# Side-chain replacements in a minibinder against a cytochrome c domain protein

The target is a cytochrome c domain-containing protein from Betaproteobacteria.

Target sequence: MSFARTLAATLGASATLACLSTADAASPRCPESRATKKAPDDYLQRKNPVAPEAYKKKVAEEIFFGDGLSIACASCHGAKGDGAGDMASMFDPPPRNFRCKATMADVPDGQVFWVVRFGSPGTSMPPHKHLSDERIWQVVLYLRQLAN

Starting binder sequence: GLSPEEKAQAEAEKLERMYKVARKLLSNSIYDVKNDKSLSPEERAYSKEFIKSQKKRHKQVFLNLKEKFKEQGMLDSPEFKEIKRLYKELVAQ

Predicted structure:
């Protein structure tokens, strides 16, 4: 009892932090509040030029789920795009939850495009310079479908 | 289902694959900033900020991976040895 109390005093702050971290990790992040480095203004004003009838779902899915040659979005963002991929616990901040309408409604298409192309400083989201503009815009349409 | 040992091995293989991809992307980003003359000044400045941020974070990713492999008793595994080799090469870059 007294030995456990002494350890509890030292571990109390650690246990409290661990409990908070565990609870946060188990809950969907929606909405999510964090600072994100903004794209240049001309990118922020860009609208997705791919019309809904020109959407190529199979192309977007090949990018999102990967074909073994480049990092798949789902490896970090999860197969559901909820930011809870297998690797999510390795990253701080965790991957963005694309299923959250409240968060994604405030993110312009041009910001999404820019982050896919050039990555996001302060996070583990890497650049995908190898993707063409059209392929990135197809992925942007895919991501918007995830929010329903 | 998988035994605890089989789950640990599957996770080790997944972590190695994901580390290889993340490490390759950082190496490519460093190469591109040095060598891609088509980047605008804004794109280059943004990419340099990303690389600076990623170098700091990559060290933490490696330390977190090391702890995960240690907790599973897998620091001598081929998967962790490869991660460690690749990390040392990146740091020497």
């Amino acid at each position: 009892m007294s030995f456990a109390r002494t350890l509890a005093a030292t571990l109390g702050a650690s246990a409290t932090l661990a409990c908070l971290s565990t609870a946060d990790a188990a809950s969907p992040r929606c909405p999510e509040s964090r600072a994100t480095k903004k794209a240049p203004d001309d990118y922020l004003q860009r609208k997705n030029p791919v019309a809904p009838e020109a959407y190529k779902k199979k192309v977007a899915e090949e990018i999102f789920f990967g074909d073994g040659l480049s990092i798949a979005c789902a490896s970090c963002h999860g197969a559901k795009g909820d930011g809870a991929g297998d690797m999510a616990s390795m990253f701080d901040p965790p991957p963005r939850n694309f299923r959250c309408k409240a968060t994604m409604a405030d993110v312009p298409d041009g910001q999404v495009f820019w982050v896919v192309r050039f990555g996001s400083p302060g996070t583990s989201m890497p650049p995908h310079k190898h993707l063409s503009d059209e392929r990135i815009w197809q992925v942007v349409l895919y991501l918007r479908q995830l929010a329903n | 289902g998988l035994s605890p040992e089989e789950k640990a091995q599957a996770e080790a293989e997944k972590l190695e694959r994901m580390y290889k991809v993340a490490r390759k992307l950082l190496s490519n980003s460093i190469y591109d900033v040095k060598n891609d003359k088509s980047l605008s000044p804004e794109e280059r400045a943004y990419s340099k900020e990303f690389i600076k941020s990623q170098k700091k974070r990559h060290k933490q990713v490696f330390l977190n991976l090391k702890e995960k492999f240690k907790e599973q008793g897998m620091l001598d595994s081929p998967e962790f040895k490869e991660i460690k080799r690749l990390y040392k090469e990146l740091v020497a870059q």

All structures and effects here come from a prediction model, not from measurement, and real binding may differ.

1. In the binder's second helix, E49 forms a salt bridge with target K37, and R57 hydrogen-bonds to the backbone of target D92 and G122. Do E to R at position 49 and R to L at position 57 together bring stronger predicted binding than the starting design? No, it weakens greatly, and the model cannot place the binder with confidence. Arginine would put a positive charge beside the target's lysine, and leucine cannot make the side-chain hydrogen bonds. Either could be responsible.

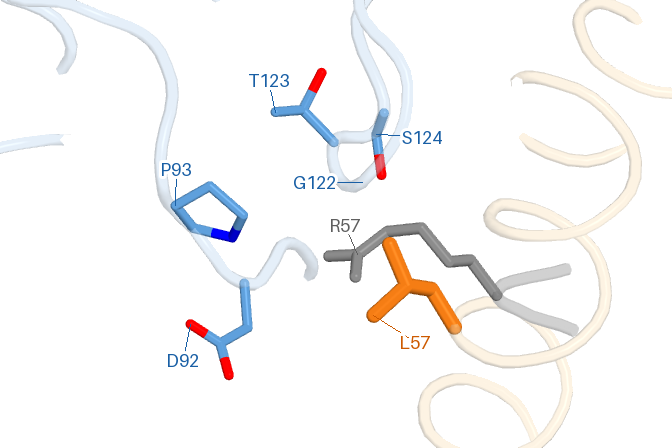
R to L at binder position 57 near target D92, G122 and T123, with the old side chain gray, the new one orange and target residues blue. Only one of the repeated predictions is pictured each time, with dashes for its possible hydrogen bonds; only those that persist from model to model count as bonds in the text.

2. Binder E43 and Y46, on the same helix, both rest against target W114 and F118, and Y46 also hydrogen-bonds to target W114 and the G119 backbone. How would E to N at position 43 with Y to F at position 46 change engagement? It is predicted to weaken, leaving no reliable pose. Asparagine is shorter and uncharged, and phenylalanine lacks the hydrogen-bonding hydroxyl, but their effects cannot be separated here.

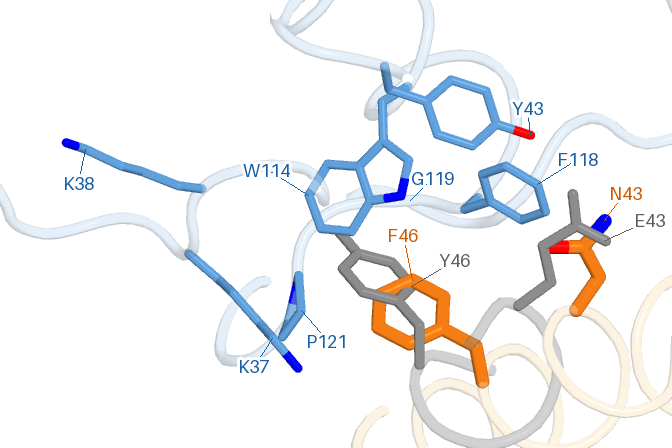
E to N at binder position 43 and Y to F at position 46, near target Y43, W114, F118 and G119.

3. Besides those contacts, binder Y46 lies against target K37 and P121. Which binds more strongly, a variant with only Y to L at position 46, or the working design, still the starting sequence? The working design, by prediction; the variant finds no dependable placement. Leucine offers neither a broad ring nor a hydroxyl, so this site probably wants tyrosine's combination of packing and hydrogen bonding.

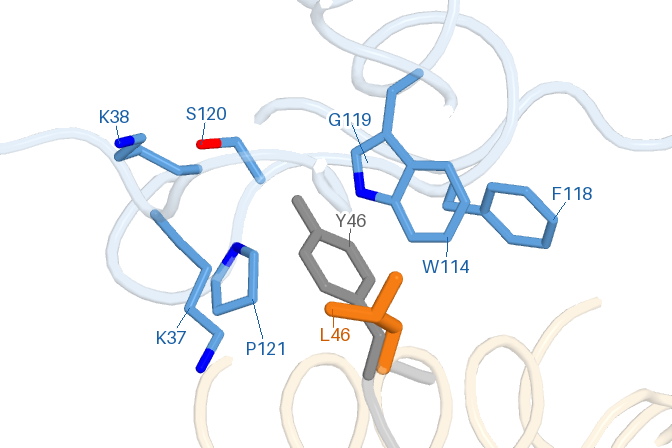
Y to L at binder position 46, laid onto the earlier pose near target K37, W114, F118 and P121.

4. Binder E43 lies against the aromatic rings of target W114 and F118. Can one order E to D at position 43 without worrying about losing binding? No, predicted binding drops sharply, and the pose becomes uncertain. The charge is unchanged, so the missing methylene probably matters, whether for reaching the rings or because aspartate suits a helix less well. The earlier asparagine shares both drawbacks.

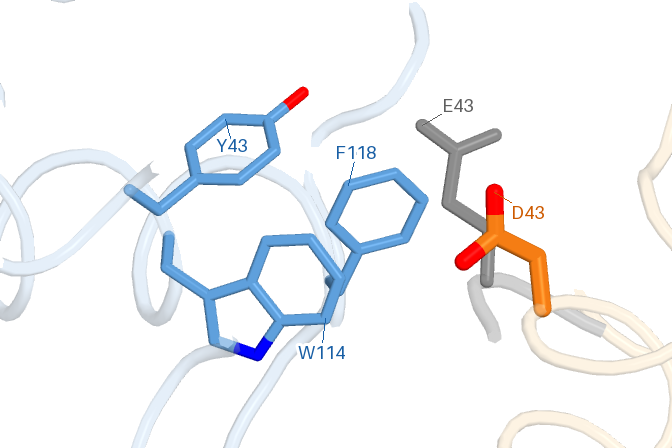
E to D at binder position 43, laid onto the earlier pose near target Y43, W114 and F118.

5. In the binder's first helix, L25 touches target I71 and P126. Is L to K at position 25 enhancing, neutral or detrimental for affinity? Detrimental, the model predicts, and no trustworthy complex emerges. Both target residues are nonpolar, so lysine would probably have to give up water around its charge with no partner to compensate.

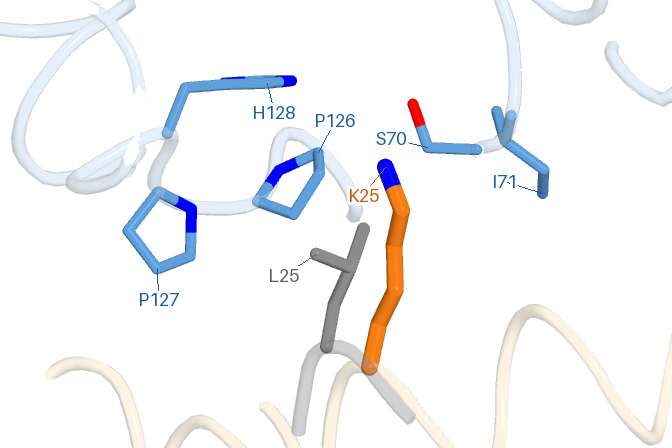
L to K at binder position 25, near target I71, P126 and P127.

6. Binder Y19, in the first helix, has no steady target contact, while V61, in the second, only grazes target M90. After Y to F at position 19 and V to A at position 61, does the binder hold on more or less avidly? More avidly, by prediction, and this variant becomes the working design. Neither new residue makes a steady contact, but binder K14 now meets target M90 and binder M18 meets target F91. The smaller alanine may let the helices settle closer, though neither replacement is tested alone.

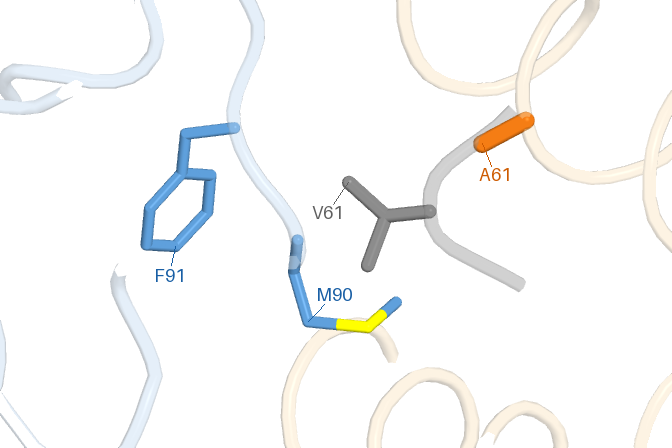
V to A at binder position 61, near target M90 and F91.

7. Binder A22, in the first helix, makes no lasting contact with the target. Does A to Y at position 22 bring stronger binding than the working design? Yes, stronger binding is predicted, and the replacement is kept. The tyrosine lies against target S124 and hydrogen-bonds to its backbone, apparently bridging a gap that alanine leaves open. Binder E42 also no longer sits close to the like-charged target D42.

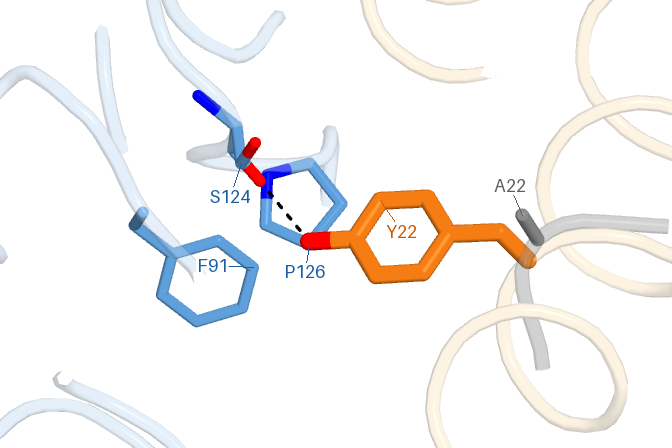
A to Y at binder position 22, near target F91, S124 and P126.

8. Binder D36, in the loop between the first two helices, forms a salt bridge with target K129. How would D to N at position 36 change engagement? Predicted engagement stays about the same, so the working design keeps D36. Asparagine makes no steady contact, but binder S47 picks up a hydrogen bond to target K129. That may compensate, or the salt bridge may simply be worth little, as is common on water-exposed surfaces.

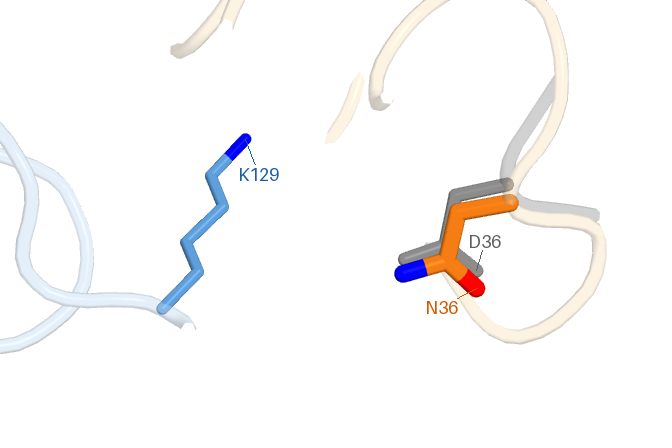
D to N at binder position 36, near target K129.

9. Binder E49 touches target P121 and pairs with target K37. Which binds more strongly, the variant with E to D at position 49 or the working design? Neither; they look equivalent in the prediction, and E49 stays. Aspartate preserves both the salt bridge and the proline contact. The shortening that is so costly at binder position 43 is tolerated here, perhaps because a flexible lysine can adjust to its partner.

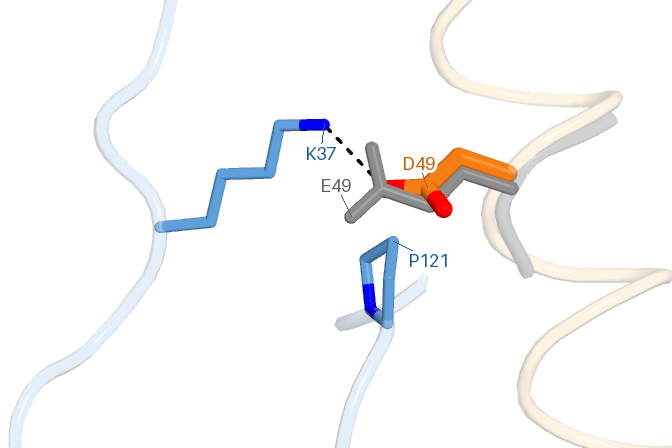
E to D at binder position 49, near target K37 and P121.

10. Binder M18, in the first helix, leans on target M87 and F91. Can one order M to Q at position 18 without fear of losing binding? Yes, predicted binding improves greatly, and this becomes the working design. Glutamine still touches target M87 and adds a hydrogen bond to the target D86 backbone. Along the same helix, binder L25 gains contact with target I71, and binder S29 meets target P127 and hydrogen-bonds to its backbone. Binder K14 leaves target M90, binder R17 loses a salt bridge with target D86, and binder Y22 loses its hydrogen bond to target S124. The benefit may therefore come from a reseating of the helix as well as from the amide itself.

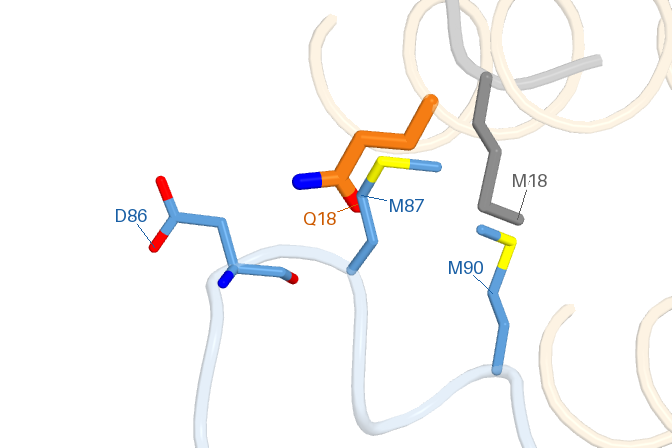
M to Q at binder position 18, with the old binder laid onto the new pose near target D86, M87 and M90.

11. Binder loop residue L39 touches target F118, and S53, in the second helix, hydrogen-bonds to the target G122 backbone. Are L to M at position 39 and S to I at position 53 together enhancing, neutral or detrimental? Strongly detrimental to predicted affinity. The methionine contacts target K129 instead of F118, and the isoleucine touches target P121 without the hydrogen bond. Binder S29 and V33 lose contacts too. A bulky, nonpolar residue may fit poorly against the target backbone at binder position 53, but the methionine could share the blame.

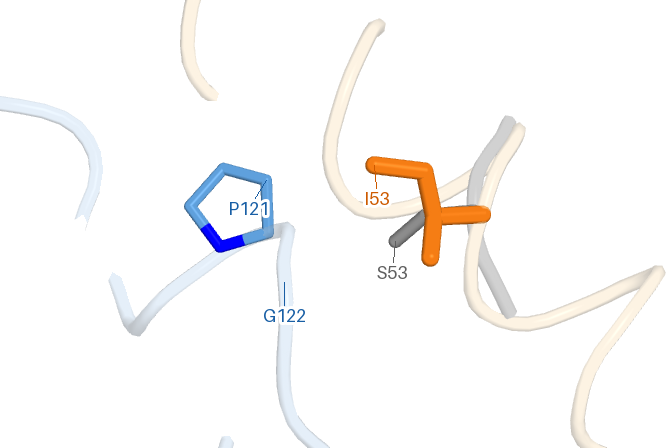
S to I at binder position 53, near target P121 and G122.

12. Binder F50, in the second helix, nestles among target S120, P121, M125, P126 and P127. After F to T at position 50, is binding more or less avid? Less avid, the model suggests. Threonine hydrogen-bonds to the target F118 backbone and touches target G119, but gives up the ring's contacts. Binder L25 also leaves target P126, and binder V33 leaves target P127. The new polar contact apparently cannot replace a ring filling this proline-rich loop.

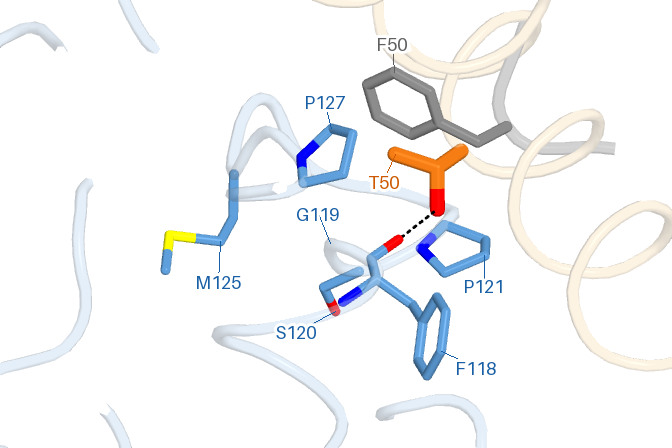
F to T at binder position 50, with the old binder laid onto the new pose near target F118, G119, P121, M125 and P127.

13. In the working design, binder E42, early in the second helix, touches target P40 and again lies near the like-charged target D42. Does E to A at position 42 bring stronger binding? No, predicted binding roughly matches the working design, which is retained. Alanine makes no steady contact. The lost packing may cancel the relief from repulsion, or both may be minor.

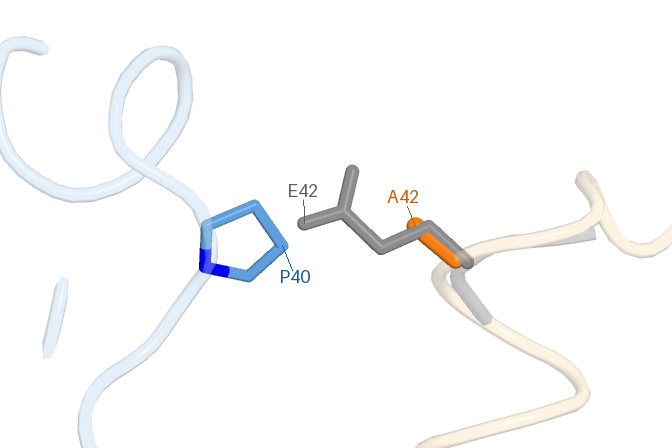
E to A at binder position 42, near target P40.

14. Binder Q18 touches target M87 and hydrogen-bonds to the target D86 backbone, while binder E49 pairs with target K37. How would Q to K at position 18 with E to Y at position 49 change engagement? It weakens in the prediction, and the pose shifts. Lysine keeps both of glutamine's contacts; tyrosine lies against target K37 and P121 but forms no salt bridge. Binder N64 also loses a hydrogen bond to the target S89 backbone. The missing acid is a plausible cause, consistent with the earlier arginine and aspartate variants, though the lysine may contribute.

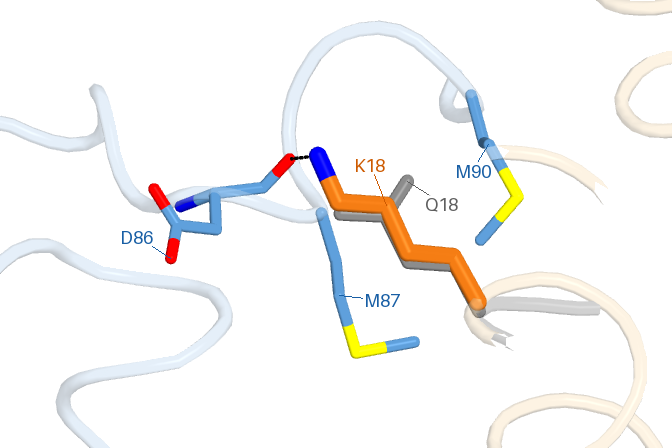
Q to K at binder position 18, near target D86, M87 and M90.

15. In the first helix, binder Y22 now rests on target F91, and binder L26 on target P126. Which binds more strongly, the variant with Y to W at position 22 and L to A at position 26, or the working design? The working design is predicted to. Tryptophan reaches target M87 and M90 as well as F91, but alanine loses the proline contact, and binder Q18 and S29 lose their hydrogen bonds to the target backbone. The larger ring may displace the helix, or the smaller residue may leave it unsupported.

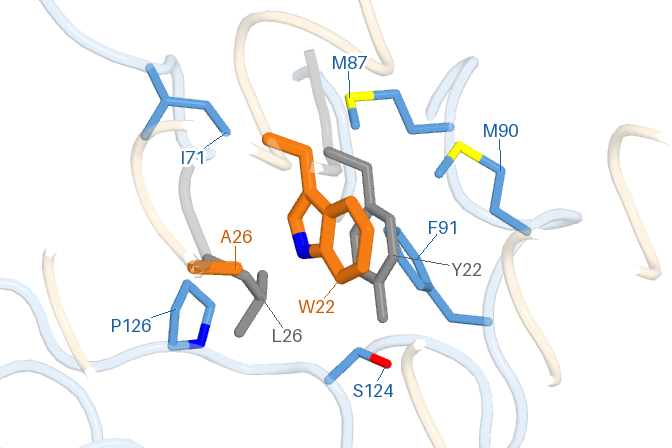
Y to W at binder position 22 and L to A at position 26, near target M87, M90, F91 and P126.

16. Binder F50 sits against target S120, P121 and M125 through P127. Can one order F to Y at position 50 without worrying about losing binding? Yes, predicted binding holds about steady, though the working design keeps F50. Tyrosine touches the same residues and adds no hydrogen bond, which suggests that the ring is what counts. Binder S29 loses its hydrogen bond to target P127, and binder V33 leaves target P127 and K129, at little apparent cost.

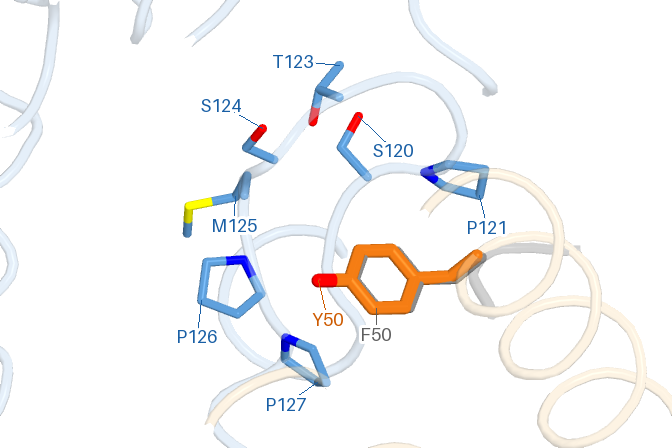
F to Y at binder position 50, near target S120, P121, M125, P126 and P127.

The best design is variant 10, which carries M to Q at position 18, Y to F at 19, A to Y at 22 and V to A at 61. Its modelled interface is confident, and it is predicted to bind far better than the starting design.

Final binder sequence: GLSPEEKAQAEAEKLERQFKVYRKLLSNSIYDVKNDKSLSPEERAYSKEFIKSQKKRHKQAFLNLKEKFKEQGMLDSPEFKEIKRLYKELVAQ

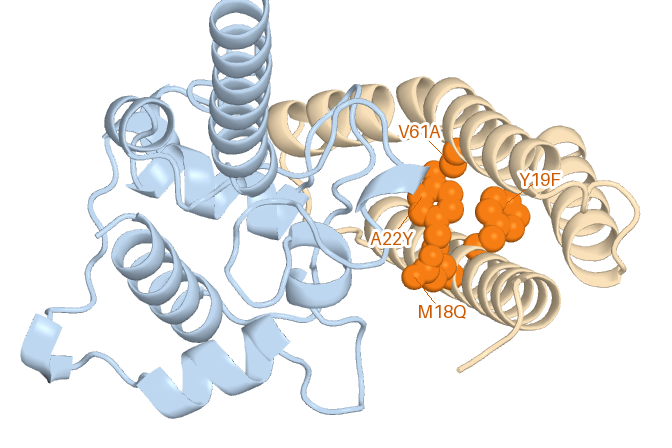
The final complex, with the target pale blue, the binder pale orange and the side chains that differ from the start as orange spheres.

On the binder's second helix, the predictions favor glutamate at 43 and tyrosine at 46 against target W114 and F118, and phenylalanine or tyrosine at 50 in the target's proline-rich loop. With less certainty, because the losses come from paired replacements, they favor an acid at 49 for target K37, and serine at 53 and arginine at 57 for hydrogen bonds to the target backbone.

On the first helix, they favor glutamine at 18 beside target D86 and M87, tyrosine at 22 near target F91, and nonpolar leucine at 25, and probably 26, against target P126. Binder positions 36 and 42 look tolerant. The predictions argue against shortening binder residue 43, removing the rings at 46 or 50, and placing a charge at 25.